# Mutating a minibinder against a bacteriocin immunity protein

The target is a bacteriocin immunity protein from Lactobacillales.

Target sequence: MMESQKAEEMMDQISQAYGDKEIQELPEVQKFLLVNAQLLEKTEACGLVATKICKEIALYAFSHQRSFPKALGELHSQLKHEAMKYDATAMAAILLPVWF

Starting binder sequence: MSPSELLEELKRKTKKVMKVVSPENAKIIKRALRRLEKLVKKYANDESYKDPIKVLMSDLANFVYGVAKLDTKDPEEAESLAKELMKLVEEND

Predicted complex (target, then binder):
Amino acid sequence: MMESQKAEEMMDQISQAYGDKEIQELPEVQKFLLVNAQLLEKTEACGLVATKICKEIALYAFSHQRSFPKALGELHSQLKHEAMKYDATAMAAILLPVWF
Amino acid sequence: MSPSELLEELKRKTKKVMKVVSPENAKIIKRALRRLEKLVKKYANDESYKDPIKVLMSDLANFVYGVAKLDTKDPEEAESLAKELMKLVEEND
């Protein structure tokens, strides 16, 4: 799959979550989705963007267990494999604040 | 598999990774695992918390995978252990 096609598919996944009725009521979630969608559009850096979004979803999960949006869980599941393919050094550094 | 059973398998596989990374990174992983354990035990019997717990288990597995690839004396063993960890999380998603 060409990188631009992968970025386009990822943009569609982010956009679907952004338009979710539950997520539309959550400004902090919309904000990190928008920031990362803009980064994806600018750079087509799928691994980086997937890792950053998975980080933000995990941080949200730590603070919002009782009201966690199903669409956010779905987005995490869609992106986690692309995040796993990313540079190990950068991935570990990006995810460290979730766990430390 | 129940969240508690999945946690125990995740702990077992993660502890194997801790043996092949530096002592400093093993301490970081151990702390992360302890943090996840507290959340899982707090909410283990409540299905409404299933999704955020699955996210956190998957994210921990990704973090441990990244650390293992970065910081190991045995790259083949670390890669094998990290893939087992990811497979465990995927099969119970």

All structures and binding effects described here are computed predictions, not experimental measurements.

## D51I

Binder residue D51, in helix 3, rests against target F68, and the mutation replaces its charged side chain with hydrophobic isoleucine. The variant ranks worse, so the starting sequence remains the working design. I51 still touches F68, while binder V55 loses target I57. These small shifts do not clearly explain the result.

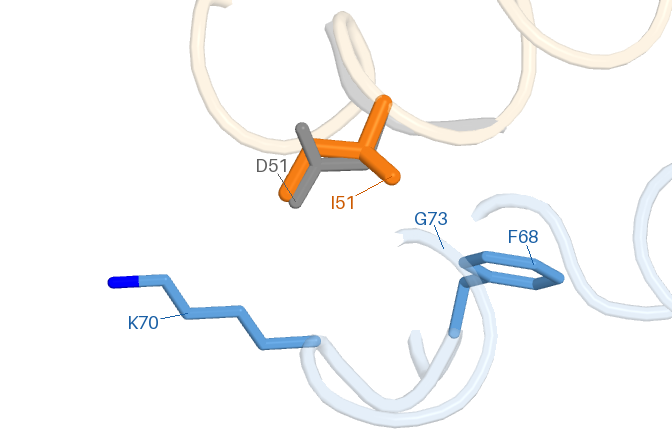
D51I beside target F68, K70 and G73, with the old side chain in gray, the new one in orange and target residues in blue. Each close-up shows one of several predicted models, with close polar atoms joined by dashes; the discussion ignores those that don't recur across predictions.

## S48N and L56A

The binder's loop residue S48 grazes target Q65, while L56 in helix 3 nestles among target A58, A61, F62 and W99. With asparagine and alanine in their places, the variant ranks far worse and cannot be placed reliably on the target. Removing most of a well-packed leucine is the likelier cause, though S48N may contribute.

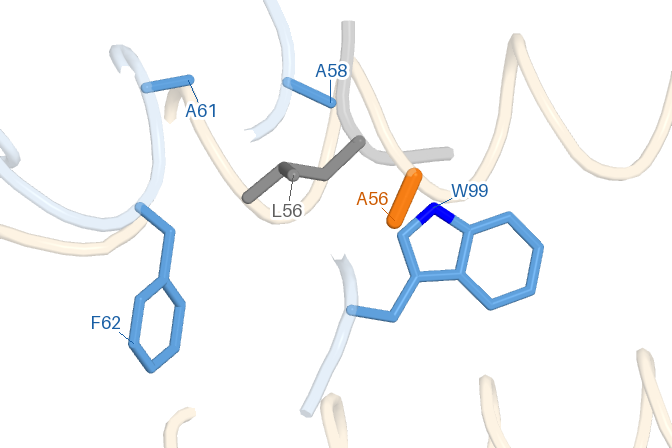
L56A with target A58, A61, F62 and W99.

## R35K, N62L and K69A

Binder R35, in helix 2, touches target F62 and hydrogen-bonds to the backbone of target V98. In helix 3, N62 only brushes target K80, M84, M91 and L95, and K69 leans on target A88. Together, the mutations are expected to enhance affinity greatly, and all three enter the working design.

K35 keeps the arginine's contacts, and A69 hardly reaches A88. L62 settles against target C54, A83, M84, M91 and L95. Matching that nonpolar patch with leucine plausibly drives the gain, although this variant does not isolate it.

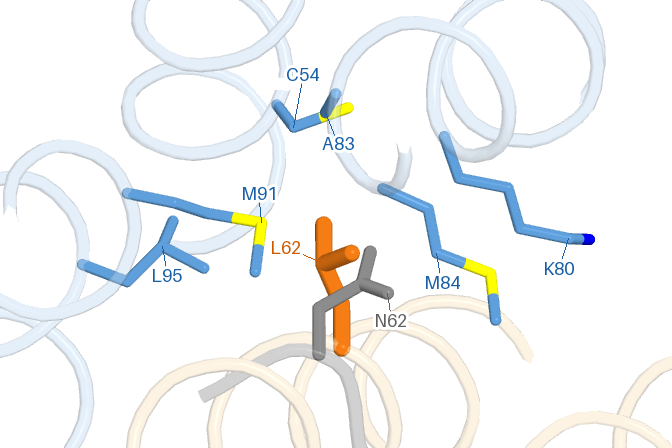
N62L among target C54, K80, A83, M84, M91 and L95.

## D59F, G66F and V67F

Three positions in binder helix 3 become phenylalanine. D59 touches target A58 and hydrogen-bonds to target H76 and W99, while G66 and V67 make only glancing contact around target A92. The result ranks far worse than the working design, with no dependable binding geometry. The rings may crowd the interface, and phenylalanine cannot make the aspartate's hydrogen bonds.

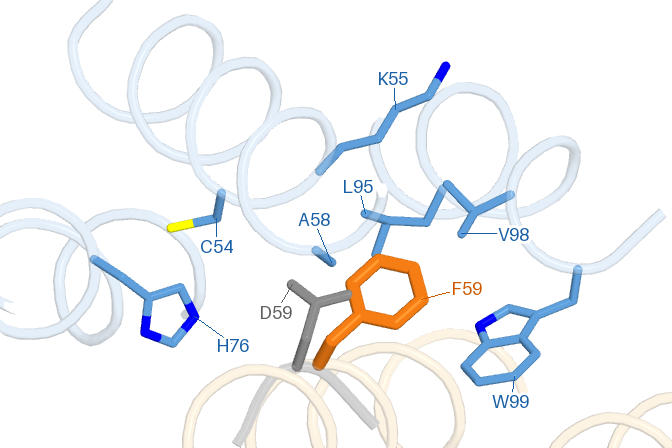
D59F with nearby target residues, including A58, H76 and W99.

## L39T, S58Q and L60E

L39, in binder helix 2, lies against target F62 and Q65. In helix 3, S58 skims target H76 and K80, and L60 meets target W99. This combination is expected to reduce affinity sharply, and its placement on the target is uncertain. Trading two leucines for polar side chains probably costs hydrophobic packing, but the individual effects cannot be separated.

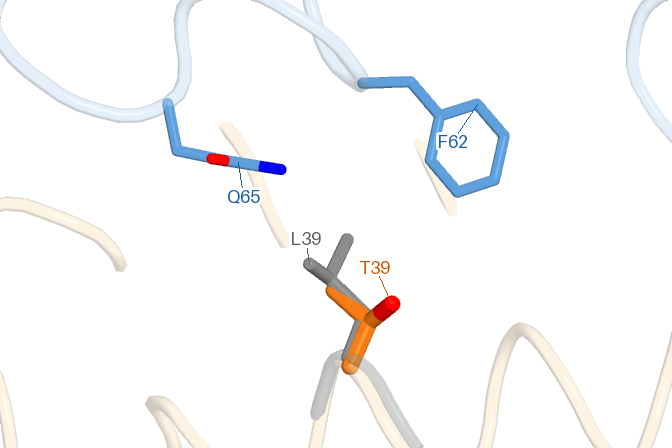
L39T near target F62 and Q65, with the variant laid onto the working design's pose.

## F63Y and Y65I

Both mutations alter aromatic residues in binder helix 3, where F63 contacts target L95, L96 and W99, and Y65 contacts target M84 and M91. The pair ranks far worse, and no trustworthy complex emerges. The added hydroxyl at 63 may suit its nonpolar surroundings poorly, or branched isoleucine may fit badly at 65.

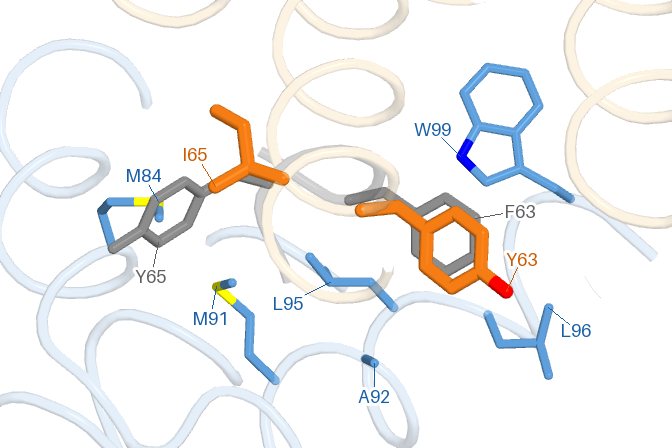
F63Y and Y65I with target M84, M91, A92, L95, L96 and W99.

## D59N, L62Y and D93E

Binder D59 hydrogen-bonds to target H76 and W99, and L62 fills the patch around target M91. At the binder's end, D93 hydrogen-bonds to target S77 and forms a salt bridge with target K80. Mutating all three is expected to reduce affinity substantially.

N59 keeps the bond to W99 but loses H76, and E93 keeps the salt bridge but loses S77. Y62 reaches only target K80 and M84, suggesting that tyrosine is too large or polar for the leucine's niche. Any of these losses could matter.

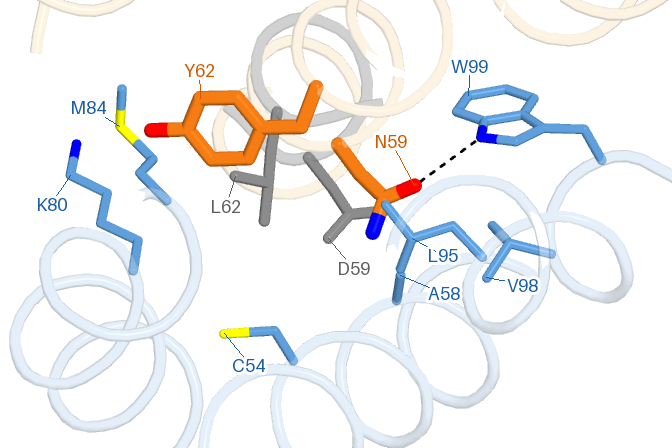
D59N and L62Y with target residues including A58, K80, M84 and W99.

## I28E, P52L and Y65F

I28, in binder helix 2, touches target F100. In helix 3, P52 sits against target A61, Q65 and F68, and Y65 against target M84 and M91. This variant ranks far worse.

Each new residue retains those partners, but binder L56 and D59 lose packing with target W99, and K35 loses its bond to target V98. A charge beside F100 may be unfavorable, though no single mutation can be blamed.

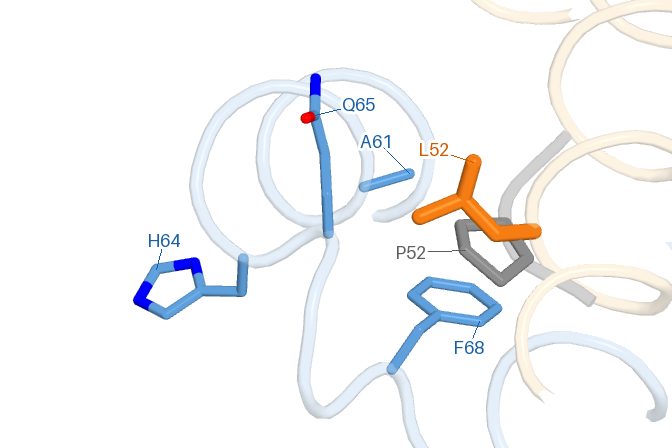
P52L with target A61, H64, Q65 and F68.

## D59A, Y65V and E90H

Binder D59 bonds to target H76 and W99, Y65 covers target M84 and M91, and E90 in helix 4 hydrogen-bonds to target H81. A large drop in predicted affinity follows these mutations.

H90 preserves the H81 bond, but A59 is left with faint contacts and V65 with no steady ones. Binder L56 also loses W99. The shorter side chains at 59 and 65 probably give up useful interactions.

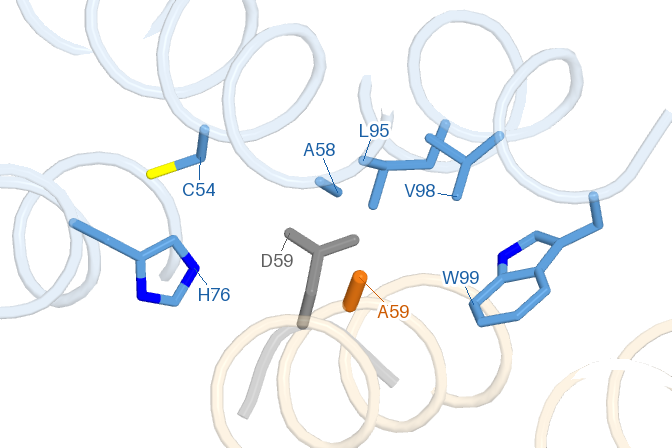
D59A with target residues including A58, H76, L95 and W99.

## P52L

Here binder P52, which contacts target A61, Q65 and F68, becomes leucine on its own. The variant ranks better and becomes the working design.

L52 has the same neighbors, while binder Y43 gains a hydrogen bond to target Q65 and V55 reaches target G73. Leucine may fill the site more fully or let the helix settle differently. The earlier loss with P52L therefore seems to involve I28E, Y65F or their combination with it.

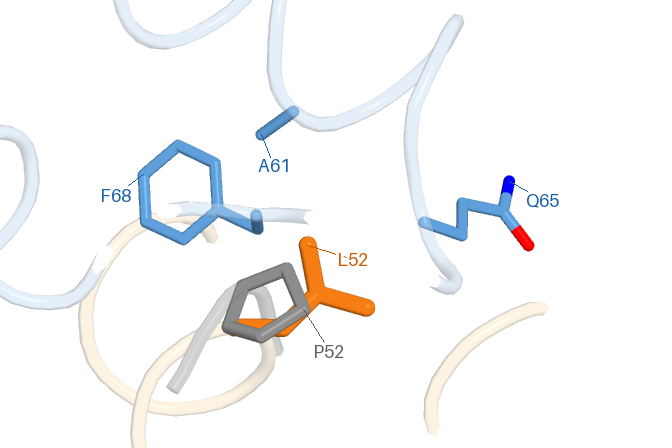
P52L against target A61, Q65 and F68.

## L56Q and F63M

Binder L56 and F63 both touch target W99, with L56 also meeting target A58, A61 and F62, and F63 meeting target L95 and L96. Substituting glutamine and methionine ranks far worse.

M63 retains its partners. Q56 hydrogen-bonds to the backbone of A58 but loses W99, and packing by binder L39 and D59 thins. The new bond apparently cannot make up for the disturbed hydrophobic cluster.

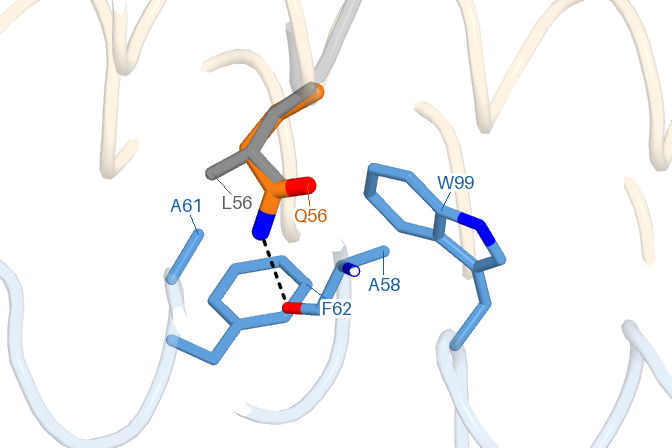
L56Q among target A58, A61, F62 and W99.

## R31N and A32L

In binder helix 2, R31 lies along target F100 and A32 against target W99. The two mutations are expected to reduce affinity greatly. Neither new residue holds a steady contact, and binder K35 loses its hold on target V98 and W99. Leucine may be too bulky for this close approach, while asparagine may be too short to reach F100.

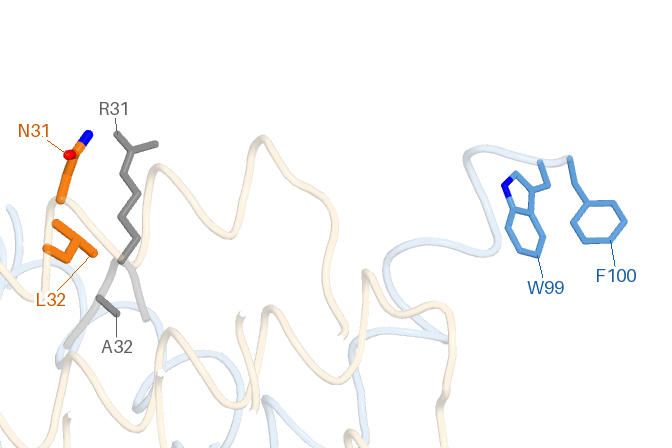
R31N and A32L near target W99 and F100.

## Y65K

Lysine replaces binder Y65, whose ring touches target M84 and M91. The ranking is essentially unchanged, and the working design keeps tyrosine. K65 contacts only M84, while binder L62 trades target L95 for K80. Lysine's long carbon chain may stand in for the ring, so an aromatic residue seems optional here.

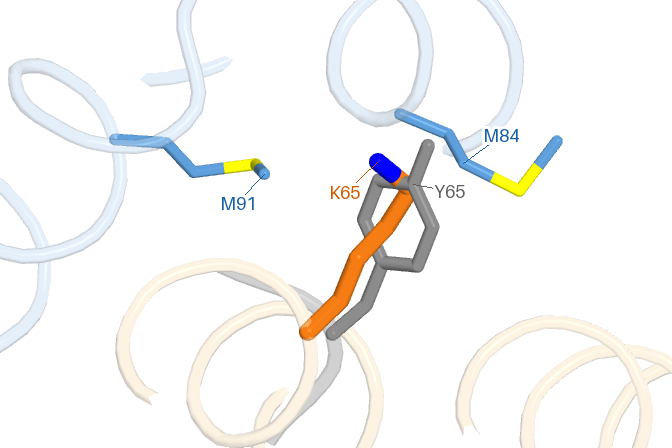
Y65K beside target M84 and M91.

## G66A and E90D

Binder G66 scarcely reaches target A88, M91 and A92, while E90 touches target K80 and hydrogen-bonds to target H81. This pair is expected to enhance affinity, and both mutations join the working design.

A66 now fits against M91 and A92, and D90 forms a salt bridge with K80 while keeping the H81 bond. Alanine may fill a small gap and steady helix 3, and the shorter acid may position its charge better. Either or both could account for the gain.

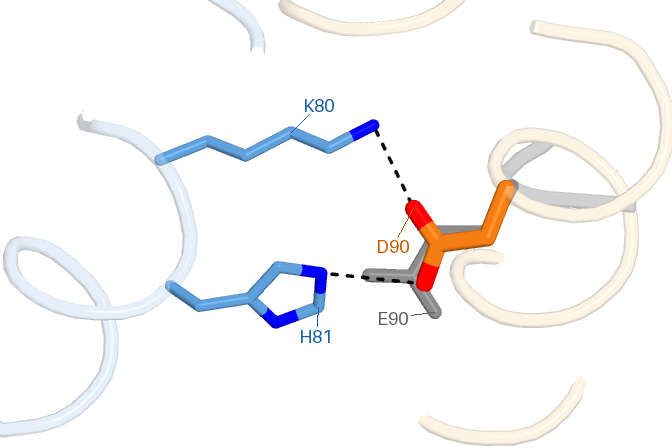
E90D with target K80 and H81.

## L52A, L56R and F63Y

Along binder helix 3, L52 touches target A61, Q65 and F68; L56 touches target A58, A61, F62 and W99; and F63 touches target L95, L96 and W99. The triple variant ranks worse.

Y63 adds contacts with target A92 and F100, but A52 loses A61 and R56 loses A58 and W99. Binder L39 also pulls away from the target. Losing the two leucines plausibly outweighs anything the tyrosine offers.

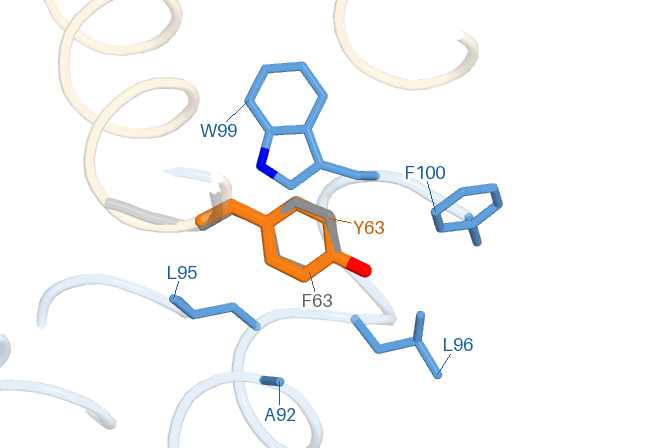
F63Y with target A92, L95, L96, W99 and F100.

## L39V and L60F

Binder L39 contacts target F62 and Q65, and L60 contacts target W99. With valine and phenylalanine there, the variant ranks about the same and is not carried forward. V39 keeps F62 but not Q65, and F60 still meets W99. These positions may tolerate changes in size if they stay hydrophobic, though opposing effects could also cancel.

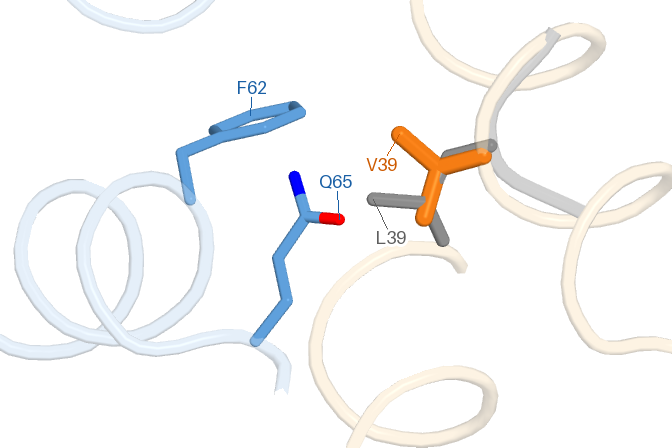
L39V beside target F62 and Q65.

## The final design

The best design carries R35K, P52L, N62L, G66A, K69A and E90D. It ranks far better than the start, and its interface is predicted with confidence.

Final sequence: MSPSELLEELKRKTKKVMKVVSPENAKIIKRALRKLEKLVKKYANDESYKDLIKVLMSDLALFVYAVAALDTKDPEEAESLAKELMKLVDEND

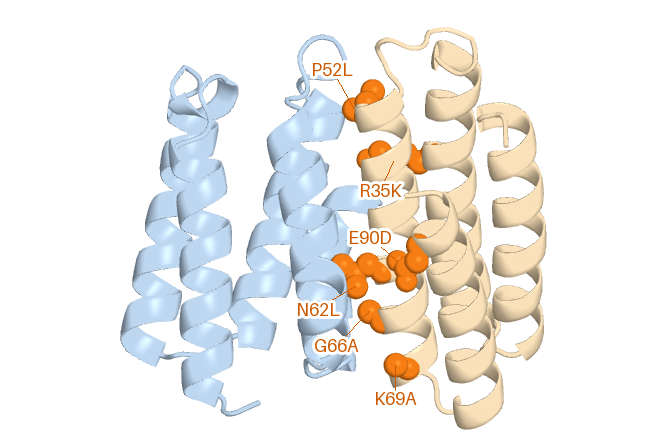
The whole final complex, with the target in pale blue, the binder in pale orange and side chains that differ from the start as orange spheres.

## What this target wants from a binder

The predictions favor a largely hydrophobic face on binder helix 3: leucine at 52 against target A61 and F68, leucine at 56 beside target F62 and W99, leucine at 62 by target M91 and L95, phenylalanine at 63 and a small alanine at 66. Only P52L shows its benefit in isolation, so the other preferences are inferred from combinations.

Target W99 is the hub, surrounded by binder A32, K35, L36, L56, D59, L60 and F63. Among polar contacts, the predictions favor aspartate at binder position 59, bonding to target H76 and W99, and aspartates at 90 and 93, pairing with target K80.

Binder positions 39 and 60 appear to accept other hydrophobic residues, and 65 accepts lysine. The changes to avoid, judging mostly from combined mutations, are shrinking L56, replacing D59, swapping D51 for isoleucine, putting polar or charged residues at 28, 39, 56 or 60, and crowding 32, 62 or 66 with larger side chains.